# Shaping a minibinder against PhnG

A surface that mixes β-strands, nonpolar patches and charged side chains poses a difficult chemical problem. A binder must displace water from it while leaving every buried polar group with a partner. Our target, PhnG of the phosphonate C-P lyase system from Hyphomicrobiales, offers such a surface.

Target sequence: MTSQSTLLSDRRRWMSALATAPAAVLSNSWQGLSVQPDFTWISPPQFETIMLRARADGSGMVFNFGEMTVTRCSLALGNGIAGIACIGGRDKRHAAVAAVFDAMMLCPDGSQWHALAREAVLAAEAASNKHVAARAAKARATEVAFSMSVAEQPK

Starting minibinder, 63 residues: MIEAEFSNGEPFTLDAIEKVEDDDRPSYVLRFEGPNDQFADLQMDEEEFRELLRRLEEVLERR

Folding the sequences together gives this model.
């Protein structure tokens, strides 16, 4: 992997890695901490059903085309710093651990919590098989990805 | 444009779909961005993704 960049400090980047990495990676990082931070729930892990909607360009018509179950939570560390997570599926533990690491990443640079969370984020990024380099230009659009994915469907 | 609407009415906009090759079973990550630096990266398997595509195609047929 290339060297760590300013993108690793970007909250969007680490939140994505924590959400999409295999749950075992986060569990291992969490279990590997010598000391786990105290925290209190702002919003405990809860399942939500989200509605996926498509809007025709310019017409304003909206169509529901799917539903997904997600698990969301938010919490505050003992120092008051808040973390959040939203993951697909029903894994409450995954969401909780992701939210704790998110809050730890928001702790001051040089703090023990930030350093420990950074290790967890790096592990999550490595496991998520990132296509990050191409993401900046195309991640903002739903251009050809649907067509390419359909064409690649296995037979 | 594709959105995810959470139970509190909060809209997230789809800004990317990534295909993730993992061993021998691909999965897909739909990346949604919401207000205040929030997002939901939602992973699904191939069967779930194909179902979503089918429903989207049904919407397009109404045109």
């Amino acid at each position: 992997m290339t060297s760590q960049s300013t993108l690793l400090s970007d909250r969007r980047r680490w939140m994505s890695a924590l959400a999409t990495a295999p749950a075992a990676v986060l569990s291992n990082s969490w279990q590997g901490l010598s000391v786990q931070p105290d925290f209190t729930w702002i919003s405990p892990p809860q399942f939500e059903t989200i509605m996926l909607r498509a809007r025709a360009d310019g017409s304003g018509m909206v169509f529901n085309f799917g539903e997904m179950t997600v698990t969301r939570c938010s919490l505050a560390l003992g120092n008051g710093i808040a973390g959040i997570a939203c993951i697909g599926g029903r894994d409450k533990r995954h969401a909780a651990v992701a939210a704790v690491f998110d809050a730890m990443m928001l702790c001051p640079d040089g703090s023990q919590w930030h350093a420990l969370a950074r290790e967890a984020v790096l592990a999550a990024e490595a496991a998520s098989n990132k296509h990050v380099a191409a993401r900046a230009a195309k991640a903002r659009a739903t251009e050809v990805a649907f067509s390419m994915s359909v064409a690649e469907q296995p037979k | 444009m594709i959105e995810a609407e959470f139970s509190n009415g909060e809209p997230f906009t789809l800004d990317a779909i990534e295909k993730v090759e993992d061993d021998d079973r691909p999965s897909y990550v739909l990346r949604f961005e919401g207000p205040n630096d929030q997002f939901a990266d939602l992973q699904m398997d191939e069967e779930e993704f194909r179902e979503l595509l089918r429903r989207l195609e049904e919407v397009l047929e109404r045109r």

All structures and binding effects here come from computation, not experiment.

Initially, the binder's first strand pairs with the target's backbone at Met51, Arg53 and Arg55. Its fourth strand meets the target helix carrying Arg12 and Ser16, and its own helix rests on target Phe63 and Phe65. Each variant mutates the working design, the best binder so far, and is compared with it.

## 1. M1D, L14Q and K19Y

Modeling suggests that with M1D, L14Q and K19Y the binder loses affinity. Binder Met1 originally hydrogen-bonds to target Arg55 through the backbone, while Leu14 and Lys19 on the second strand make no lasting contact. The variant cannot be placed reliably, so the cause is unclear.

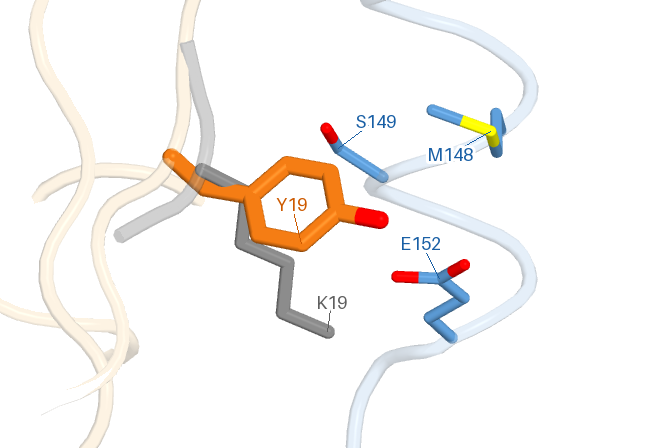
K19Y overlaid on the earlier pose near target Met148, Ser149 and Glu152, with the old side chain gray, the new one orange and target residues blue. The close-ups each come from a single predicted structure, whose polar contacts are dashed; the text counts only contacts that most of the models share.

## 2. I2L, R50Y and L56D

For predicted binding, I2L, R50Y and L56D together are harmful. Binder Ile2 and Leu56 both start against target Phe65, whereas Arg50 has no regular partner. No dependable pose emerges, but a carboxylate beside that aromatic ring is a plausible liability.

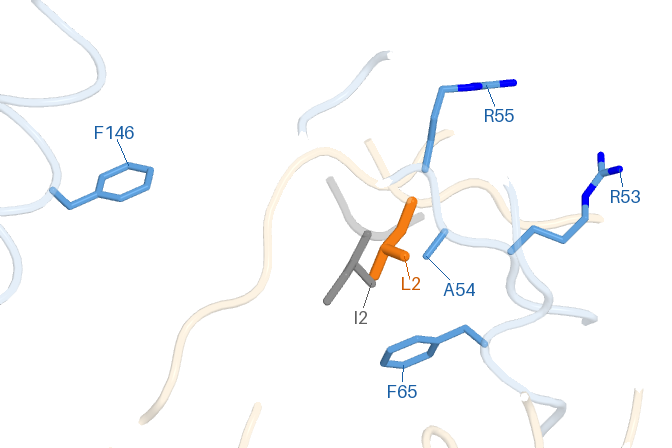
I2L with target Arg53, Ala54, Arg55, Phe65 and Phe146.

## 3. A40F, D41R and R55M

Grafting A40F, D41R and R55M onto the working design loosens its modeled grip and leaves the pose uncertain. Beforehand, binder Ala40 meets target Cys86, Asp41 hydrogen-bonds to target Ser16, and Arg55 lies on target Phe65. Two bulkier side chains may crowd the fourth strand.

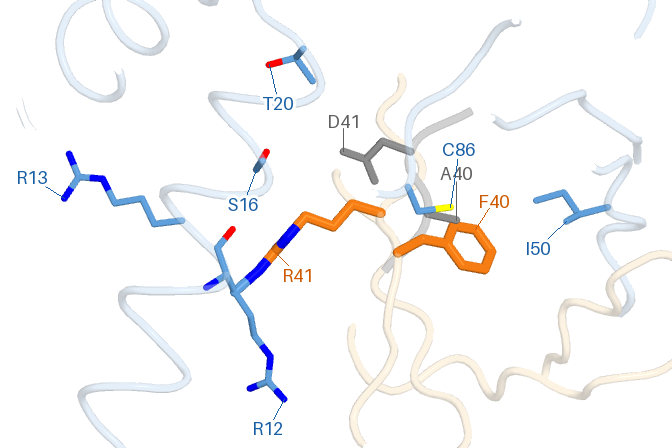
D41R and A40F with target Arg12, Ser16, Thr20, Ile50 and Cys86.

## 4. E5S and V59T

The computed effect of E5S and V59T is detrimental, and the binder's placement becomes doubtful. Serine cannot keep binder Glu5's salt bridge to target Arg53, and threonine introduces a hydroxyl where Val59 touches target Phe63. Either could matter.

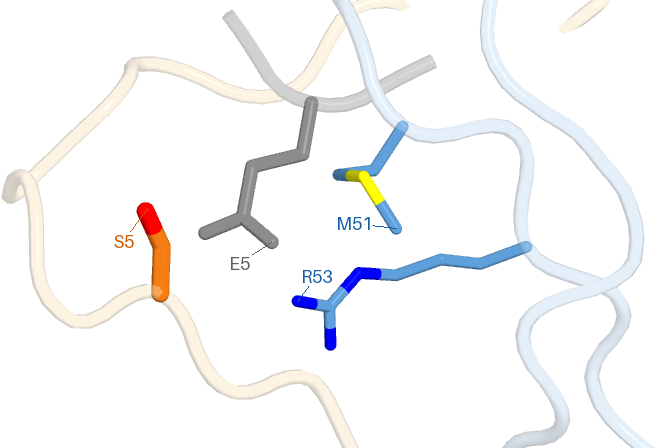
E5S overlaid on the earlier pose beside target Met51 and Arg53.

## 5. E21M, R55E and R63E

In the E21M, R55E and R63E variant, predicted recognition roughly equals that of the working design. The pose shifts, and binder Met21 gains backbone pairing with target His131 and contact with Ala133. Binder Glu55 still meets target Phe65, while position 63 loses its faint touch on target Phe63. The added contacts bring no net gain, so the starting design stays.

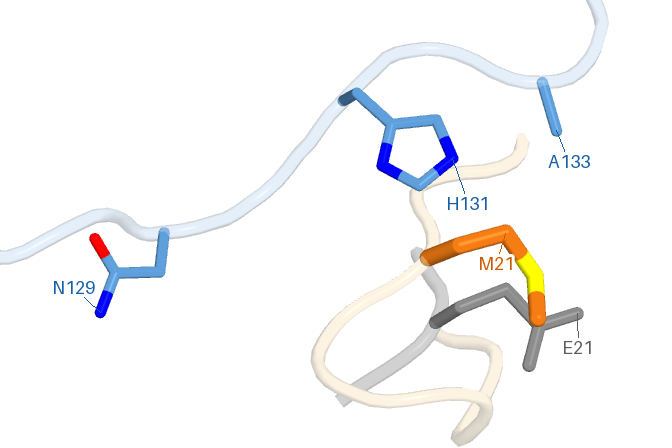
E21M with target Asn129, His131 and Ala133.

## 6. D15N and Y28K

Swapped into the working design, D15N and Y28K are expected to leave binding about the same. Neutral Asn15 gives up the binder's salt bridge to target Arg12, and position 28 stays out of contact. That ion pair seems dispensable here. Neither mutation is kept.

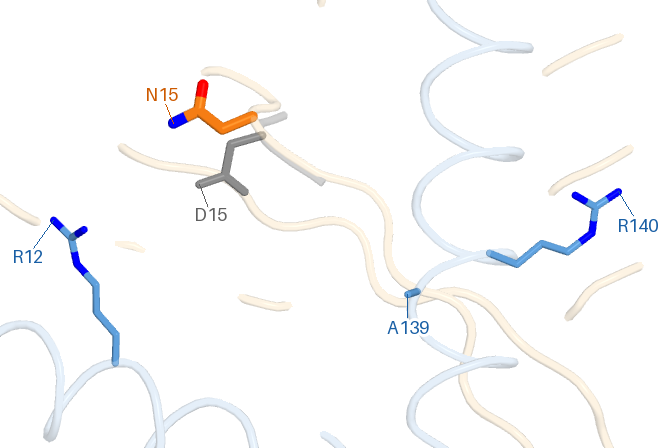
D15N with target Arg12, Ala139 and Arg140.

## 7. F39M, Q43K and L52M

Modeling suggests that with F39M, Q43K and L52M the binder retains its affinity. In a shifted pose, binder Met39 still covers target Arg12 and Met15 and adds Ser16. Binder Lys43 leans more firmly on target Thr20, and Met52 preserves contact with target Leu52 and Phe65. Flexible methionine appears to be an adequate substitute, but the working design stands.

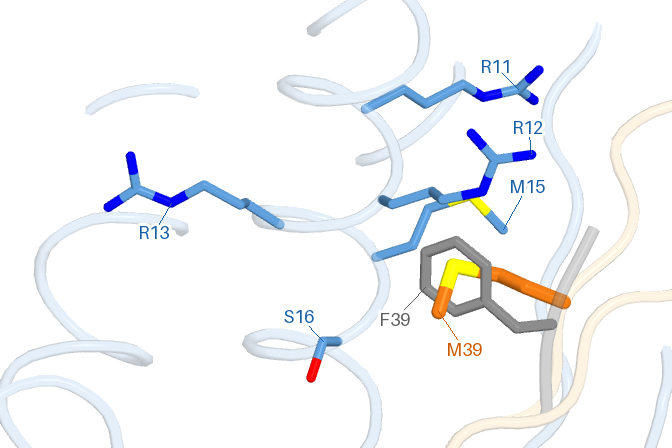
F39M with target Arg11, Arg12, Met15 and Ser16.

## 8. E5V, D37N and R63I

For predicted binding, E5V, D37N and R63I together are beneficial. Binder Val5 keeps the backbone bond to target Met51 and the contact with Arg53, whose salt bridge passes to binder Glu3. Valine's branched side chain generally suits strands. Binder Asn37 reaches target Leu8, and Ile63 turns a glancing touch on target Phe63 into nonpolar packing. The credit cannot be divided, and all three are carried forward.

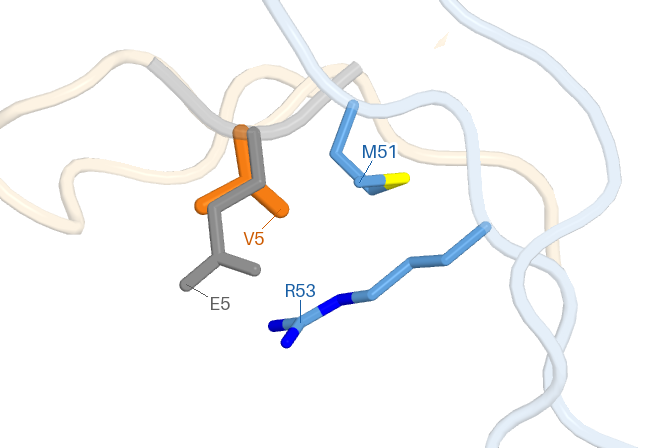
E5V with target Met51 and Arg53.

## 9. V5A, F6A and E21K

Grafting V5A, F6A and E21K onto the working design greatly loosens its modeled grip, leaving no trustworthy pose. Binder Val5 had rested on target Arg53, and Phe6 on target Ile50, Val70, Arg72 and Cys86, while Glu21 only grazed target Lys138. Two alanines probably strip too much surface from the pairing strand.

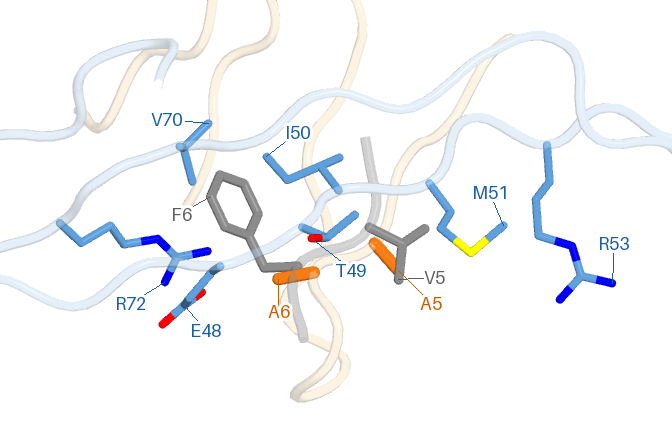
F6A and V5A with target Glu48, Ile50, Met51, Arg53, Val70 and Arg72.

## 10. F39Y and L53M

The computed effect of F39Y and L53M is favorable, and both are kept. Binder Phe39 now touches only target Arg12, whereas Tyr39 spans Arg12 and Met15. A ring with a hydroxyl plausibly suits this partly polar patch. Binder position 53 makes no persistent contact either way, but the pose shifts and binder Glu21 meets target His131, so tyrosine may not act alone.

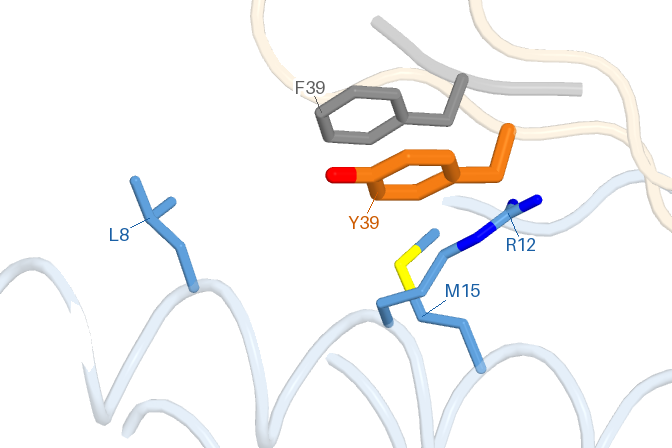
F39Y with target Leu8, Arg12 and Met15.

## 11. D22Q and L52A

In the D22Q and L52A variant, predicted recognition is far poorer than in the working design. Position 22 is out of contact before and after. Binder Ala52 still touches target Phe65 but loses target Leu52. So small a side chain may leave a cavity, though the mutations are not tested separately.

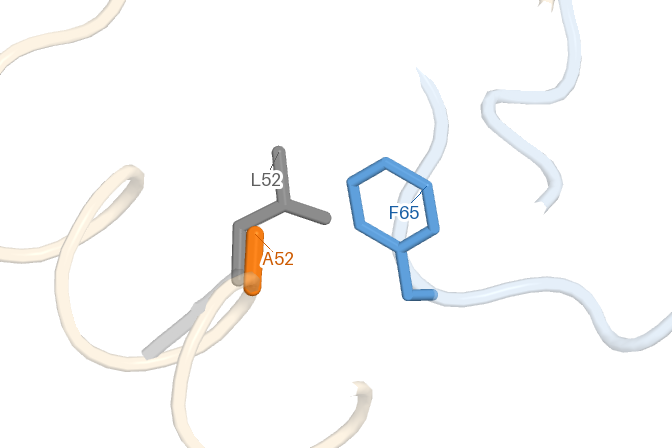
L52A beside target Phe65, with the old binder overlaid on the new pose.

## 12. F6R, R31V and D41V

Swapped into the working design, F6R, R31V and D41V boost predicted binding. Binder Arg6 trades contact with target Ile50 and Cys86 for a salt bridge to Glu48, despite lying near Arg72. Binder Val31 removes a positive charge beside target Arg12.

Binder Val41 gives up aspartate's polar bonds to target Arg12 and Ser16. Instead it nestles against Ser16 and Ala19 and pairs with the target backbone at Cys86 and Gly88. Less repulsion at Arg12 and new strand pairing could both contribute. All three mutations are adopted.

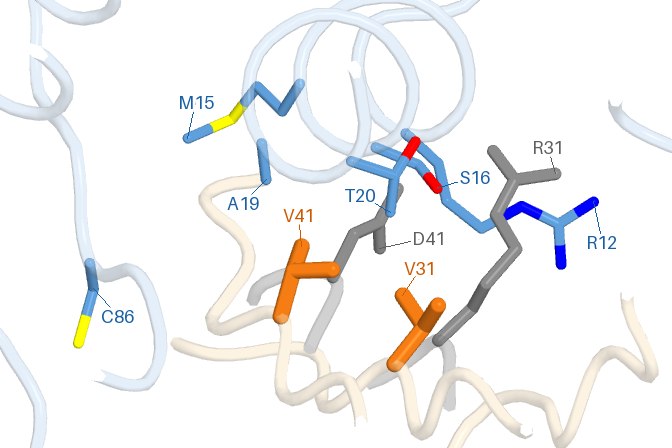
D41V and R31V with target Arg12, Met15, Ser16, Ala19, Thr20 and Cys86.

## 13. R6Q, V41Q and L60R

Modeling suggests that with R6Q, V41Q and L60R the binder loses much of its affinity. Binder Gln6 loses the bridge to target Glu48, and Gln41 forfeits the backbone pairing, touching target Thr20 instead. Position 60 remains marginal. As the pose shifts, the first strand also loses its backbone bonds to target Arg53 and Arg55, so disrupted pairing is a likely cause.

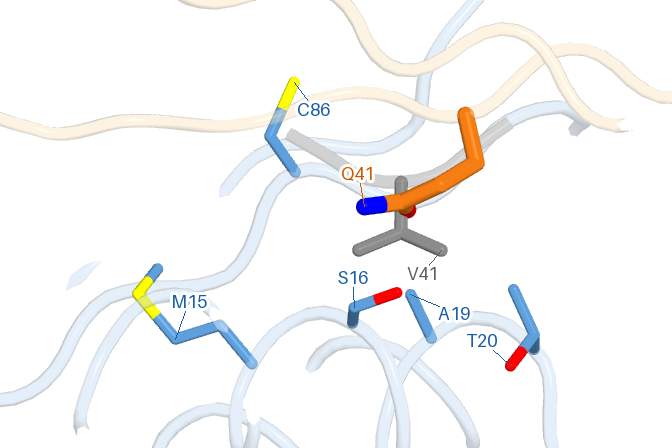
V41Q with target Met15, Ser16, Ala19, Thr20 and Cys86.

## 14. I2L and E18V

For predicted binding, I2L and E18V together are very harmful. Binder Leu2 keeps target Phe65 and adds Ala54, while position 18 exchanges light contact with target Ser16 and Lys130 for light contact with Val132. These changes do not explain the loss. Both variants containing I2L fare poorly, but neither isolates it.

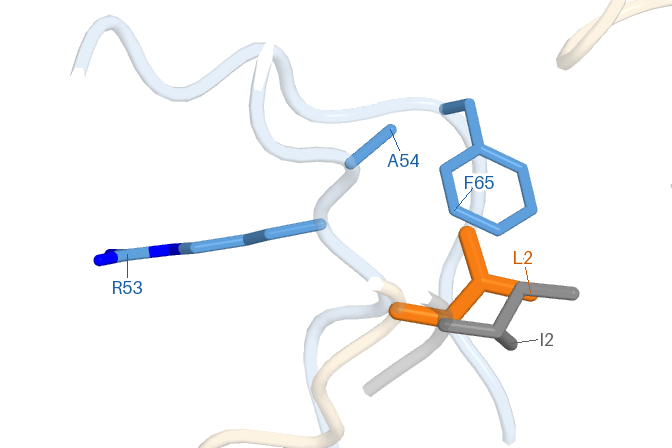
I2L with target Arg53, Ala54 and Phe65.

## 15. D15A, L52T and E57A

Grafting D15A, L52T and E57A onto the working design leaves its modeled grip about unchanged, and none is kept. The binder's bridge from position 15 to target Arg12 again seems expendable, and position 57 stays out of contact. Binder Thr52 keeps target Phe65 but loses target Leu52, just as alanine does. That lost contact alone therefore cannot explain variant 11, and threonine's extra bulk may matter.

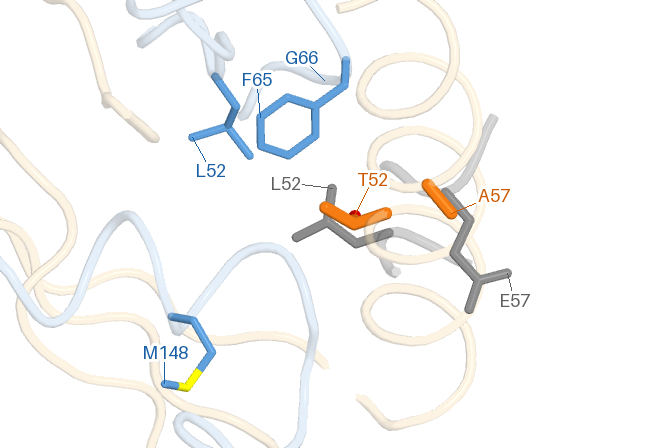
L52T and E57A with target Leu52, Phe65, Gly66 and Met148.

## 16. D22R and E33R

The computed effect of D22R and E33R is favorable, and both are kept. Where binder Asp22 brushes target His131, the longer Arg22 hydrogen-bonds to the backbone of target Thr20. Binder Arg33, replacing a glutamate with no regular partner, sits near the like charge of target Arg135. However, binder Asp15 gains a salt bridge and a hydrogen bond to Arg135, and Lys19 meets target His131. Better seating of the second strand may outweigh the repulsion.

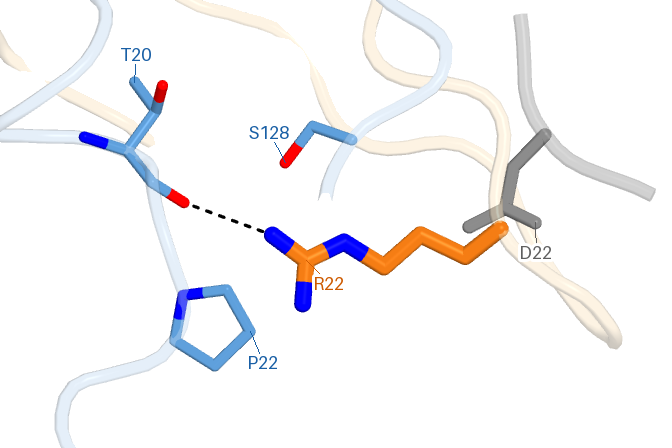
D22R with target Thr20, Pro22 and Ser128.

## What the target wants

Variant 16 is the best design overall, with a confidently modeled interface and far stronger predicted binding than the start.

Final sequence: MIEAVRSNGEPFTLDAIEKVERDDRPSYVLVFRGPNNQYAVLQMDEEEFRELMRRLEEVLERI

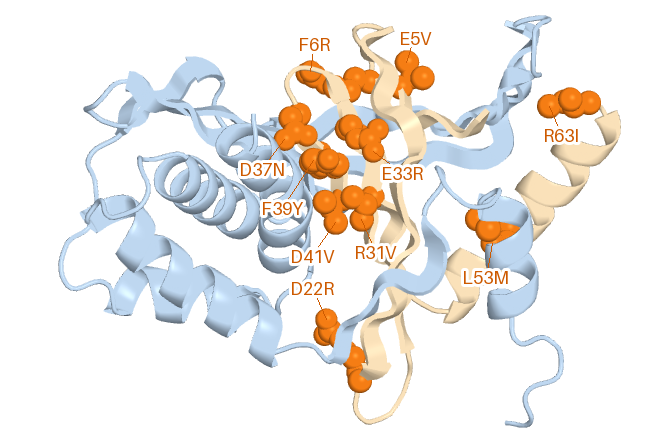
The final complex, with the target pale blue, the binder pale orange and side chains that differ from the start as orange spheres.

The predictions favor backbone pairing along three binder strands. Positions 1, 3 and 5 pair with target Arg55, Arg53 and Met51. Positions 15, 17, 19 and 21 follow the target from Ala136 back to Asn129, and position 41 pairs with target Cys86 and Gly88. Compact, branched valine suits positions 5 and 41.

They also favor nonpolar cover for target Phe63 and Phe65, supplied by binder Ile2, Leu52, Leu56, Val59 and Ile63. Near target Arg12, the preferred arrangement is an uncharged position 31 and tyrosine at 39. Binder arginines serve well at 6, facing target Glu48, and at 22, reaching the backbone of target Thr20.

Since every variant combines mutations, the warnings are tentative. The predictions discourage long polar side chains at binder position 41, alanine at 5, 6 or 52, aspartate at 56, and even the conservative change to leucine at 2.